Editing a minibinder against a DinB-like protein

The target is a DinB-like domain-containing protein from unclassified candidate division Zixibacteria.

Target sequence: MVATGLFSELFRFNLAYLARTLDGVSADKFFIRPEGRGNPLIWLLGHIVLNRGEIVELLGGDPSTRNLGDLFARGTKPSSDPSIYPPPQQLMTRFMKLSSTTDHLLKHVSESLLNQSSWGQFESVGQHLAYSYMHETHHIGQVTYVVNLPAFKTKRAGSSEHRKDSTTKIVLDSIRSVFSQT

Starting binder, 93 residues: SNLSKEEVEAMVDEVEAKLLEMNDVYDKMAALKKKLDAEGKNAWKDPEFKALQKEAEEIRKKIEDIFMKYAPDLVGELMGIVGVHIANEQLDL

Folding the sequences together gives this model.
């Protein structure tokens, strides 16, 4: 089905872009509020993870993210205290797993499911999914903006080989996690 | 699939080898595209570039075969994870 193939590609690009954008950002910078008042990277990443869990639920899967709502739901106030948050790498690992689940579920989604009524303002699951993609992309854009602020810039070696090594390790670890957390 | 730790690592080692091969193909694609762009040519129509694209696709199929050998019931999920790697390589082109 053409629509599910397109969503699968779009969500894969979002994961790749988010992972690339956050690669090399030190853990301590995730807790700094941009310009003293903006959402820190830890909140933006957690919010993206929480909402991807909702996408998995929309597609008929188990989101396994309900415990994240108190920290990351819309309307929560970001804290500068890092001790209340999961580590950034834990959130990124969860996002990788949710993204794999999203891709798997999309391959088995029927046209009938996409045409079903959904909750909220959405007339169909398909419309809800399209909104959810847009919403995720919007927040990834916010992450991109923040990491390019002067306080967050890191010196890069300028080598794509370093980026590829990091991405390869993340992918292999994600493959391993499929068998360790059934 | 209920793979042992040893079987999971054997599968991961095979996949890693193929991902490294794919990285090399994408490096060649990026270098060729840079050269063709400098010459004012369209890489997407170039026969050598198209051959590299096909080589990358063949490696992707070999990775799928590895997952079919070790965990046929999880191939879809595992190939989704590999799709992230491919998308990241495509972002460099």
């Amino acid at each position: 089905m053409v629509a599910t193939g397109l969503f699968s590609e779009l969500f894969r690009f979002n994961l790749a872009y988010l992972a690339r954008t956050l690669d090399g950002v030190s853990a301590d910078k995730f807790f700094i509020r941009p310009e003293g008042r903006g959402n820190p990277l830890i909140w933006l990443l957690g919010h993206i993870v929480l909402n991807r869990g909702e996408i998995v639920e929309l597609l008929g899967g188990d989101p396994s993210t309900r415990n994240l709502g108190d920290l990351f739901a819309r309307g929560t106030k970001p804290s500068s205290d890092p001790s209340i948050y999961p580590p950034p790498q834990q959130l990124m690992t969860r996002f990788m797993k949710l993204s794999s689940t999203t891709d798997h579920l999309l391959k088995h989604v029927s046209e009938s499911l996409l045409n079903q009524s959904s909750w909220g303002q959405f007339e169909s699951v398909g419309q809800h999914l399209a909104y959810s993609y847009m919403h995720e992309t919007h927040h990834i854009g916010q992450v991109t903006y923040v990491v390019n602020l002067p306080a967050f810039k890191t010196k890069r070696a300028g080598s794509s080989e370093h980026r590829k090594d990091s991405t390869t390790k993340i992918v292999l670890d994600s493959i391993r996690s499929v068998f360790s957390q059934t | 699939s209920n793979l042992s730790k040893e079987e999971v690592e054997a599968m991961v080692d095979e996949v890693e080898a193929k991902l490294l091969e794919m990285n090399d193909v994408y490096d060649k694609m990026a270098a060729l595209k840079k050269k063709l762009d400098a010459e004012g040519k369209n890489a997407w129509k170039d026969p050598e570039f198209k051959a590299l694209q096909k080589e990358a696709e063949e490696i992707r199929k070999k990775i799928e075969d590895i997952f079919m050998k070790y965990a046929p019931d999880l191939v879809g999920e595992l190939m989704g994870i590999v799709g992230v790697h491919i998308a990241n390589e495509q972002l460099d082109l």

All structures and binding effects described here come from computational predictions, not measurements.

Design 1. The L78I/E89Y variant, modelled with the target, is seemingly a weaker binder than the start. On the binder's third helix, L78 lies against target I175, V178 and F179, and isoleucine, which branches closer to the backbone, no longer reaches V178. Y89 still touches target K164 but cannot form glutamate's salt bridge. Either edit could be responsible, and both are dropped.

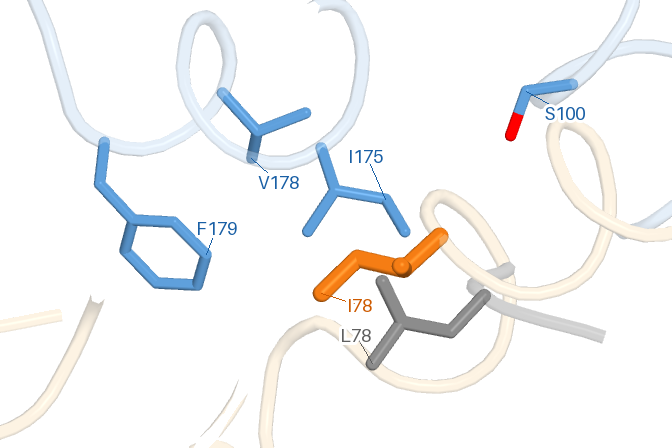
L78I near target I175, V178 and F179, with the old side chain gray, the new one orange and target residues blue. Dashes in these pictures mark polar contacts in a single prediction; only those that persist from model to model count as bonds in the text.

Design 2. V12M/E77S/L78M: a worse binder, by prediction. The model cannot place it reliably, so there are no new contacts to read. Originally, binder V12 on the first helix meets target L172 and R176, while E77 and L78 share target V178. Flexible methionines may fit this patch less well, but that is a guess.

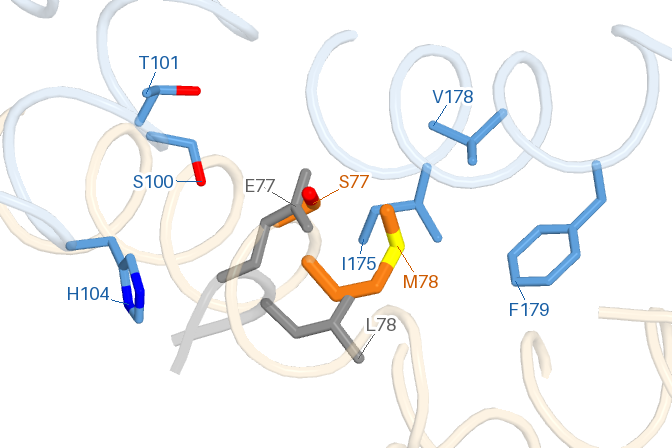
L78M and E77S beside target S100, I175, V178 and F179.

Design 3. E9W/N88Q renders the binder less sticky toward the target in the model. Binder E9 forms a salt bridge with target R176, whereas tryptophan finds no lasting partner. Binder N88 hydrogen-bonds to target R20 and T167, and glutamine only grazes them. It carries the same amide one carbon farther out, which plausibly spoils the geometry.

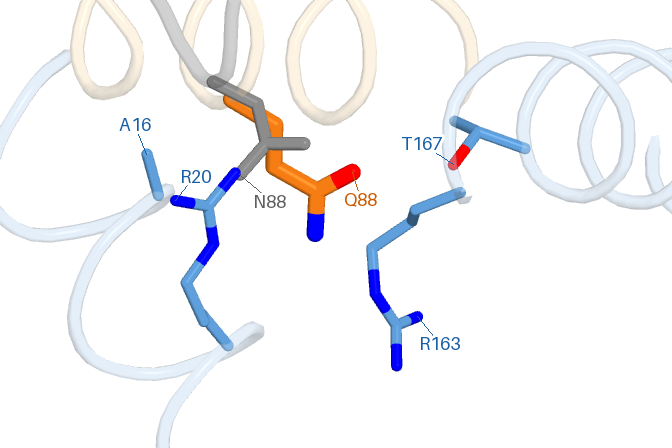
N88Q among target A16, R20, R163 and T167.

Design 4. Relative to the best design so far, still the start, M11F/G76K/G80Y makes the predicted interaction weaker. Binder F11 adds target I175 to methionine's contact with F179, and Y80 reaches target L15, S99, S100 and D103, where glycine contributes little. However, K76 loses glycine's backbone hydrogen bond to target K107, and binder L74, E77 and L78 each give up a hydrophobic contact. The added bulk may shift the third helix.

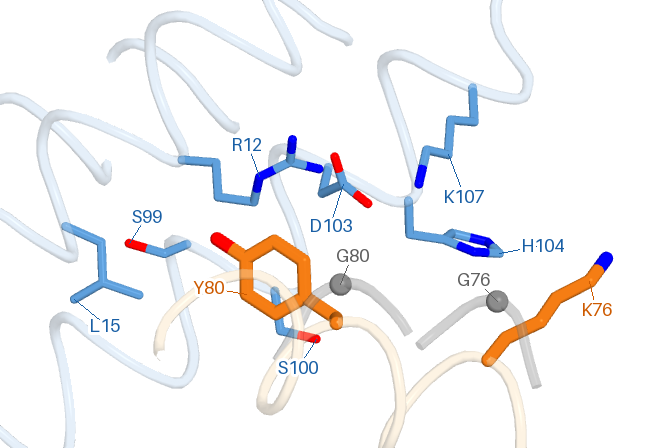
G80Y and G76K with target L15, S99, S100, D103 and K107.

Design 5. With E16Q/V84L/H85K, the binder is predicted to bind more tightly. Binder V84 touches target L15, and the longer leucine extends to A16, M96, T167 and V171 as well. Binder H85 rests against target T168, while lysine hydrogen-bonds to it and lies along T167. Q16 keeps glutamate's contact with target L172. Fuller packing and the new bond are likely contributors, though neither is tested alone. All three edits carry forward.

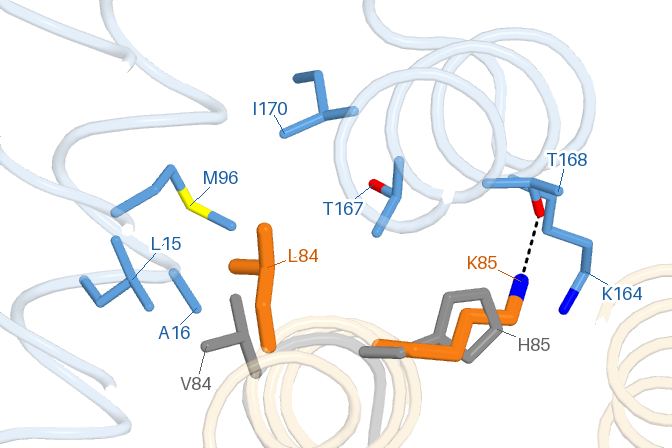
V84L and H85K with target L15, A16, M96, T167 and T168.

Design 6. The Y26F/D92E variant comes out of the modelling as a weaker binder than design 5. Binder residue 26 only brushes target K164 with either ring. Near the binder's C-terminus, D92 forms salt bridges with target R20 and R163, but the longer glutamate loses them and sits close to the negative target D23. Binder L84 also sheds contacts. Where the charge sits appears to matter here.

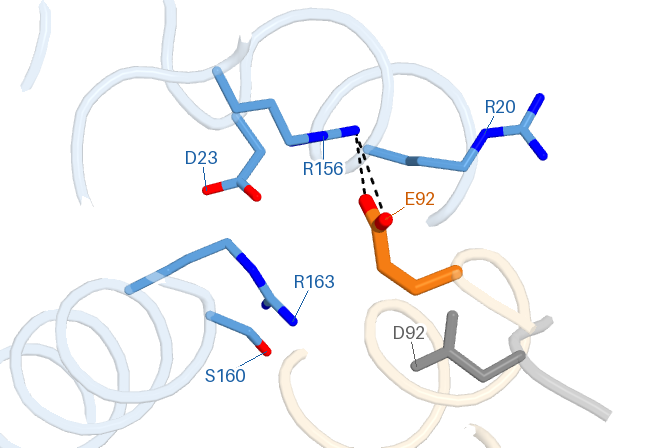
D92E near target R20, D23 and R163.

Design 7. E6A/G80W/I81A: essentially no change in predicted binding. Binder residue 6 stays out of the interface. W80 spreads over target L15, S99, S100 and D103, while shrinking binder I81 to alanine keeps target V171 but gives up S174 and I175. The gains and losses may cancel, and design 5 stays in place.

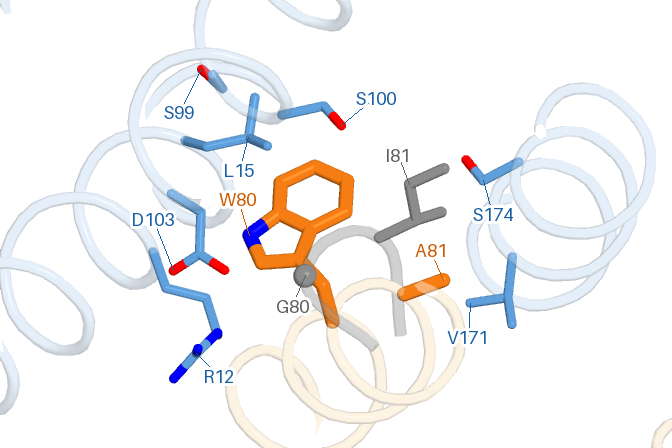
G80W and I81A with target L15, S99, S100, D103, V171 and S174.

Design 8. E9D/V12I/L91A leaves the modelled binder less sticky. Binder D9 keeps the salt bridge to target R176, and I12 trades target L172 for I175. The largest loss is at the end of the third helix, where binder L91 nestles among target F13, A16, Y17 and R20. Alanine offers only a backbone hydrogen bond to R20, so uncovering that aromatic patch is the likeliest cost.

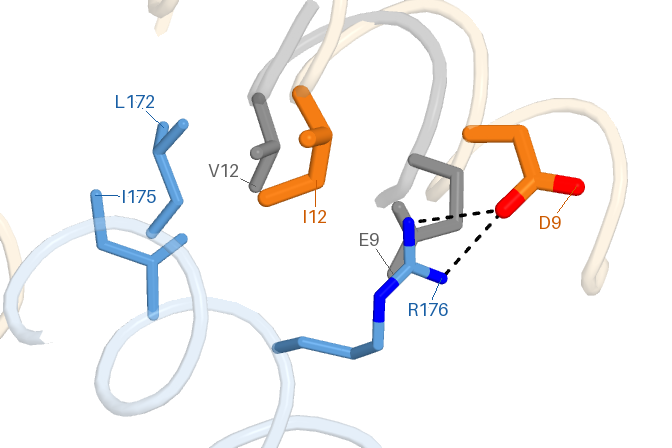
V12I and E9D beside target L172, I175 and R176.

Design 9. Relative to the best design so far, M11F/D27A makes the computed interaction neither stronger nor weaker. Binder F11 again touches both target I175 and F179, and A27 loses aspartate's salt bridge to target K164. Either these effects offset each other or both are small. Neither edit is kept.

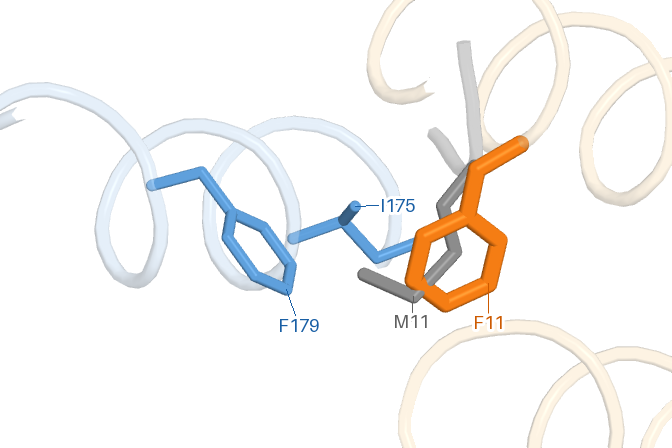
M11F against target I175 and F179.

Design 10. With G80W/I81A/E89L, the binder is expected to hold the target more tightly. Binder W80 and A81 make the same contacts as in design 7. L89 gives up the salt bridge but stays against target K164, whose long hydrocarbon stem can suit a leucine. On the first helix, binder M11, V12 and V15 now reach target I175. The comparison with design 7 points to E89L, at least in this setting, although that design also carried E6A. This becomes the best design so far.

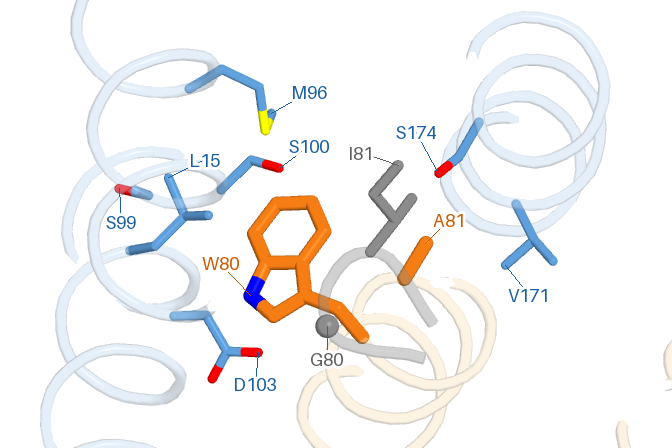
I81A and G80W with target L15, M96, S100, D103 and V171.

Design 11. The Q16M/E77A/K85L variant is, as modelled, a much weaker binder. Binder M16 touches target L172 as glutamine does, and residue 77 has no consistent partner before or after. In design 10, binder K85 hydrogen-bonds to target T167, T168 and the backbone of K164. Leucine lies against the threonines but has no side-chain donor, which probably explains much of the drop.

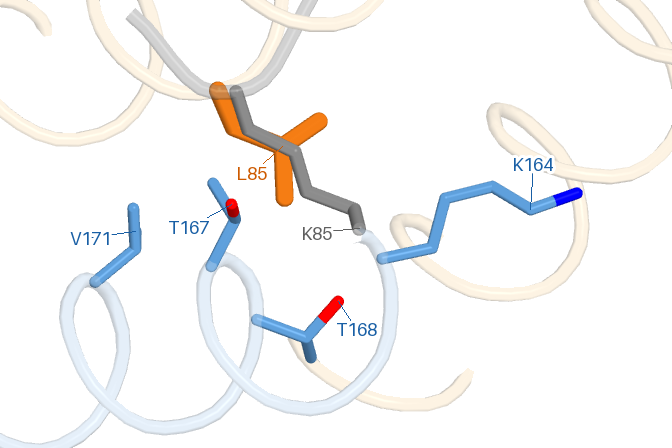
K85L with target K164, T167, T168 and V171.

Design 12. F67I/L84W/Q90F: a far worse binder in the prediction. On the second helix, binder F67 touches target I175, which isoleucine fails to reach. W84 keeps target L15 and A16 and finds new neighbours, but leaves R12 and M96. F90 gains a firmer contact with target F13. Meanwhile, binder A71 and L78 lose target F179, and binder L91 loses target Y17. An oversized residue 84 could be disturbing both ends of the interface, though F67I may contribute.

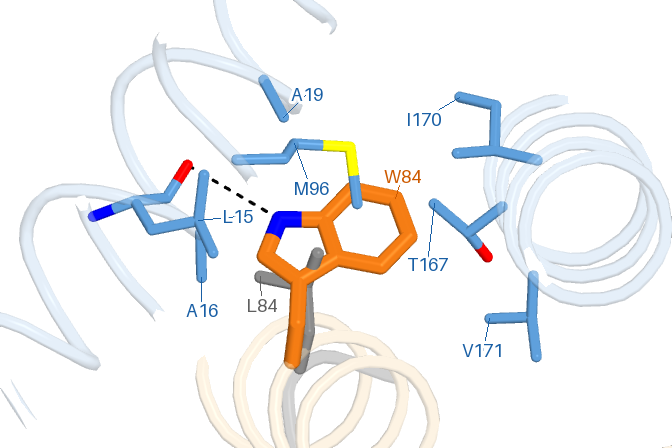
L84W among target L15, A16, A19, M96, T167 and I170.

Design 13. E9L/V15A/A87P makes the binder far less sticky by computation, and no trustworthy complex emerges. The edits remove binder E9's charge beside target R176, trim binder V15 where it meets target I175, and replace binder A87 next to target R12 and F13. Proline is the main suspect on general grounds, since it lacks the backbone NH needed to continue the third helix.

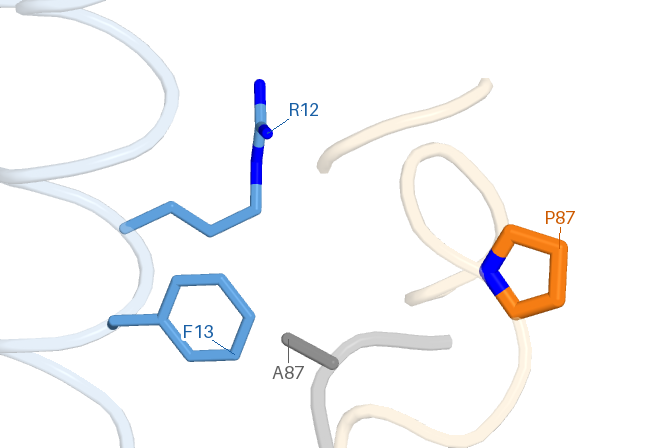
A87P near target R12 and F13, with the variant overlaid on the earlier design's pose.

Design 14. Compared with design 10, L89Q/D92R makes the predicted interaction much weaker. Binder Q89 loses leucine's contact with target K164. R92 pairs with target D23, but forfeits aspartate's salt bridges to target R20 and R163 and brings positive charge close to R163. The first helix also loses several contacts with target I175. Together with design 6, this suggests that a short acid suits position 92.

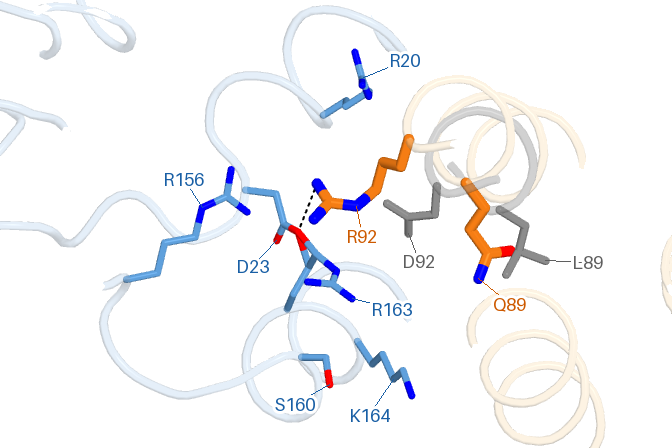
D92R and L89Q with target R20, D23, R163 and K164.

Design 15. With G76A/E77R/K85A, the modelled binder appears to bind less tightly. Binder residue 76 hardly engages target K107 either way, and R77 picks up target V178. A85 is too short to do more than skim target T167 and V171, and lysine's hydrogen bonds disappear. Binder N88 gains bonds to target R20 and T167, evidently without making up the difference. As in design 11, losing K85 is a plausible cause.

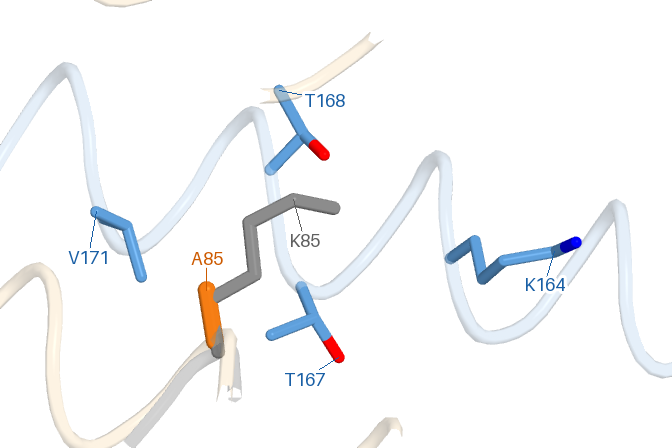
K85A beside target K164, T167, T168 and V171.

Design 16. The M11F/L19Q/E77D variant is predicted to be a much weaker binder, and its position on the target is uncertain. M11F is tolerated in design 9, and binder E77 has no regular partner in design 10. That directs suspicion to binder L19, which lies against target T168 and V171, where a polar amide would be costly to bury.

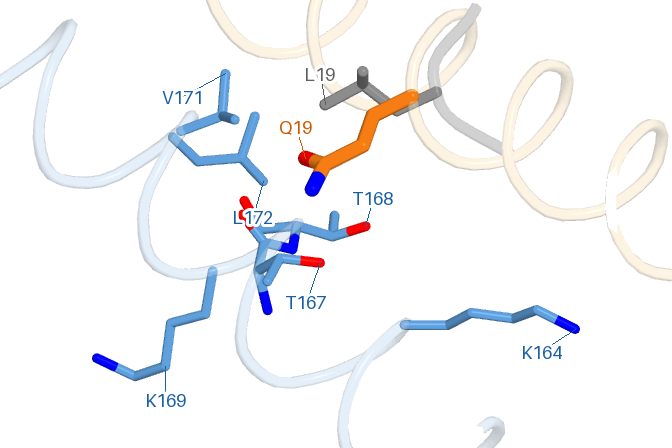
L19Q near target T168, V171 and L172, with the variant superimposed on the earlier design's pose.

Design 17. E9R/K61R: a better binder, according to the model. Binder R9 loses glutamate's salt bridge to target R176 and finds no replacement, while residue 61 on the second helix stays off the target. Binder W80 gains target M96, but the contacts do not really explain the improvement. Both edits are kept.

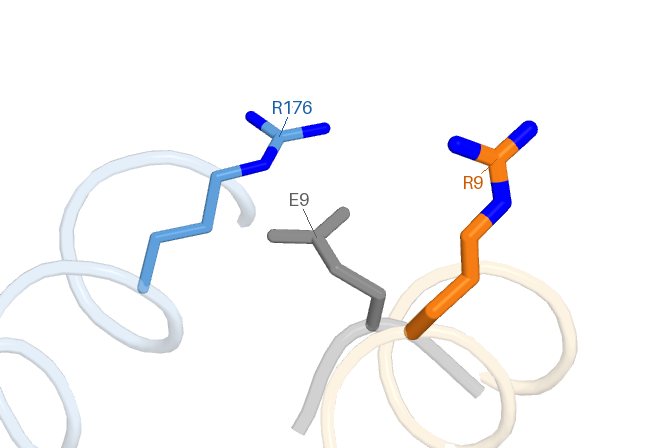
E9R next to target R176.

Design 17 is the best overall. It carries E9R/E16Q/K61R/G80W/I81A/V84L/H85K/E89L and is predicted to bind far better than the start, with a confidently modelled interface.

Final sequence: SNLSKEEVRAMVDEVQAKLLEMNDVYDKMAALKKKLDAEGKNAWKDPEFKALQKEAEEIRRKIEDIFMKYAPDLVGELMWAVGLKIANLQLDL

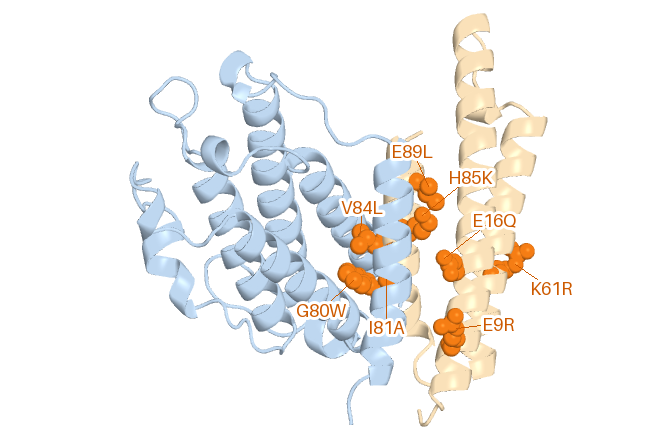
The whole final complex, with the target pale blue, the binder pale orange and side chains that differ from the start as orange spheres.

So what does this target want? Every design combines edits, so preferences at single positions are inferences. The predictions favor hydrophobic cover along the target helix bearing V171, L172, I175 and F179, supplied by binder M11, V12, V15, L19, F67 and L78. On the binder's third helix, they favor W80 paired with a small A81, a medium-sized L84 against target L15, A16 and M96, and L91 against target F13 and Y17.

The favored polar residues have specific reach: binder K85 bonds to target T167 and T168, N88 sits against T167, and D92 pairs with target R20 and R163. Salt bridges elsewhere look negotiable, since the best design does without those of binder E9 and E89 and uses L89 against target K164.

The predictions argue against proline within the third helix, tryptophan at binder position 84, a polar residue at 19, shrinking L91, replacing K85 with a nonpolar side chain, and lengthening or reversing the charge of D92.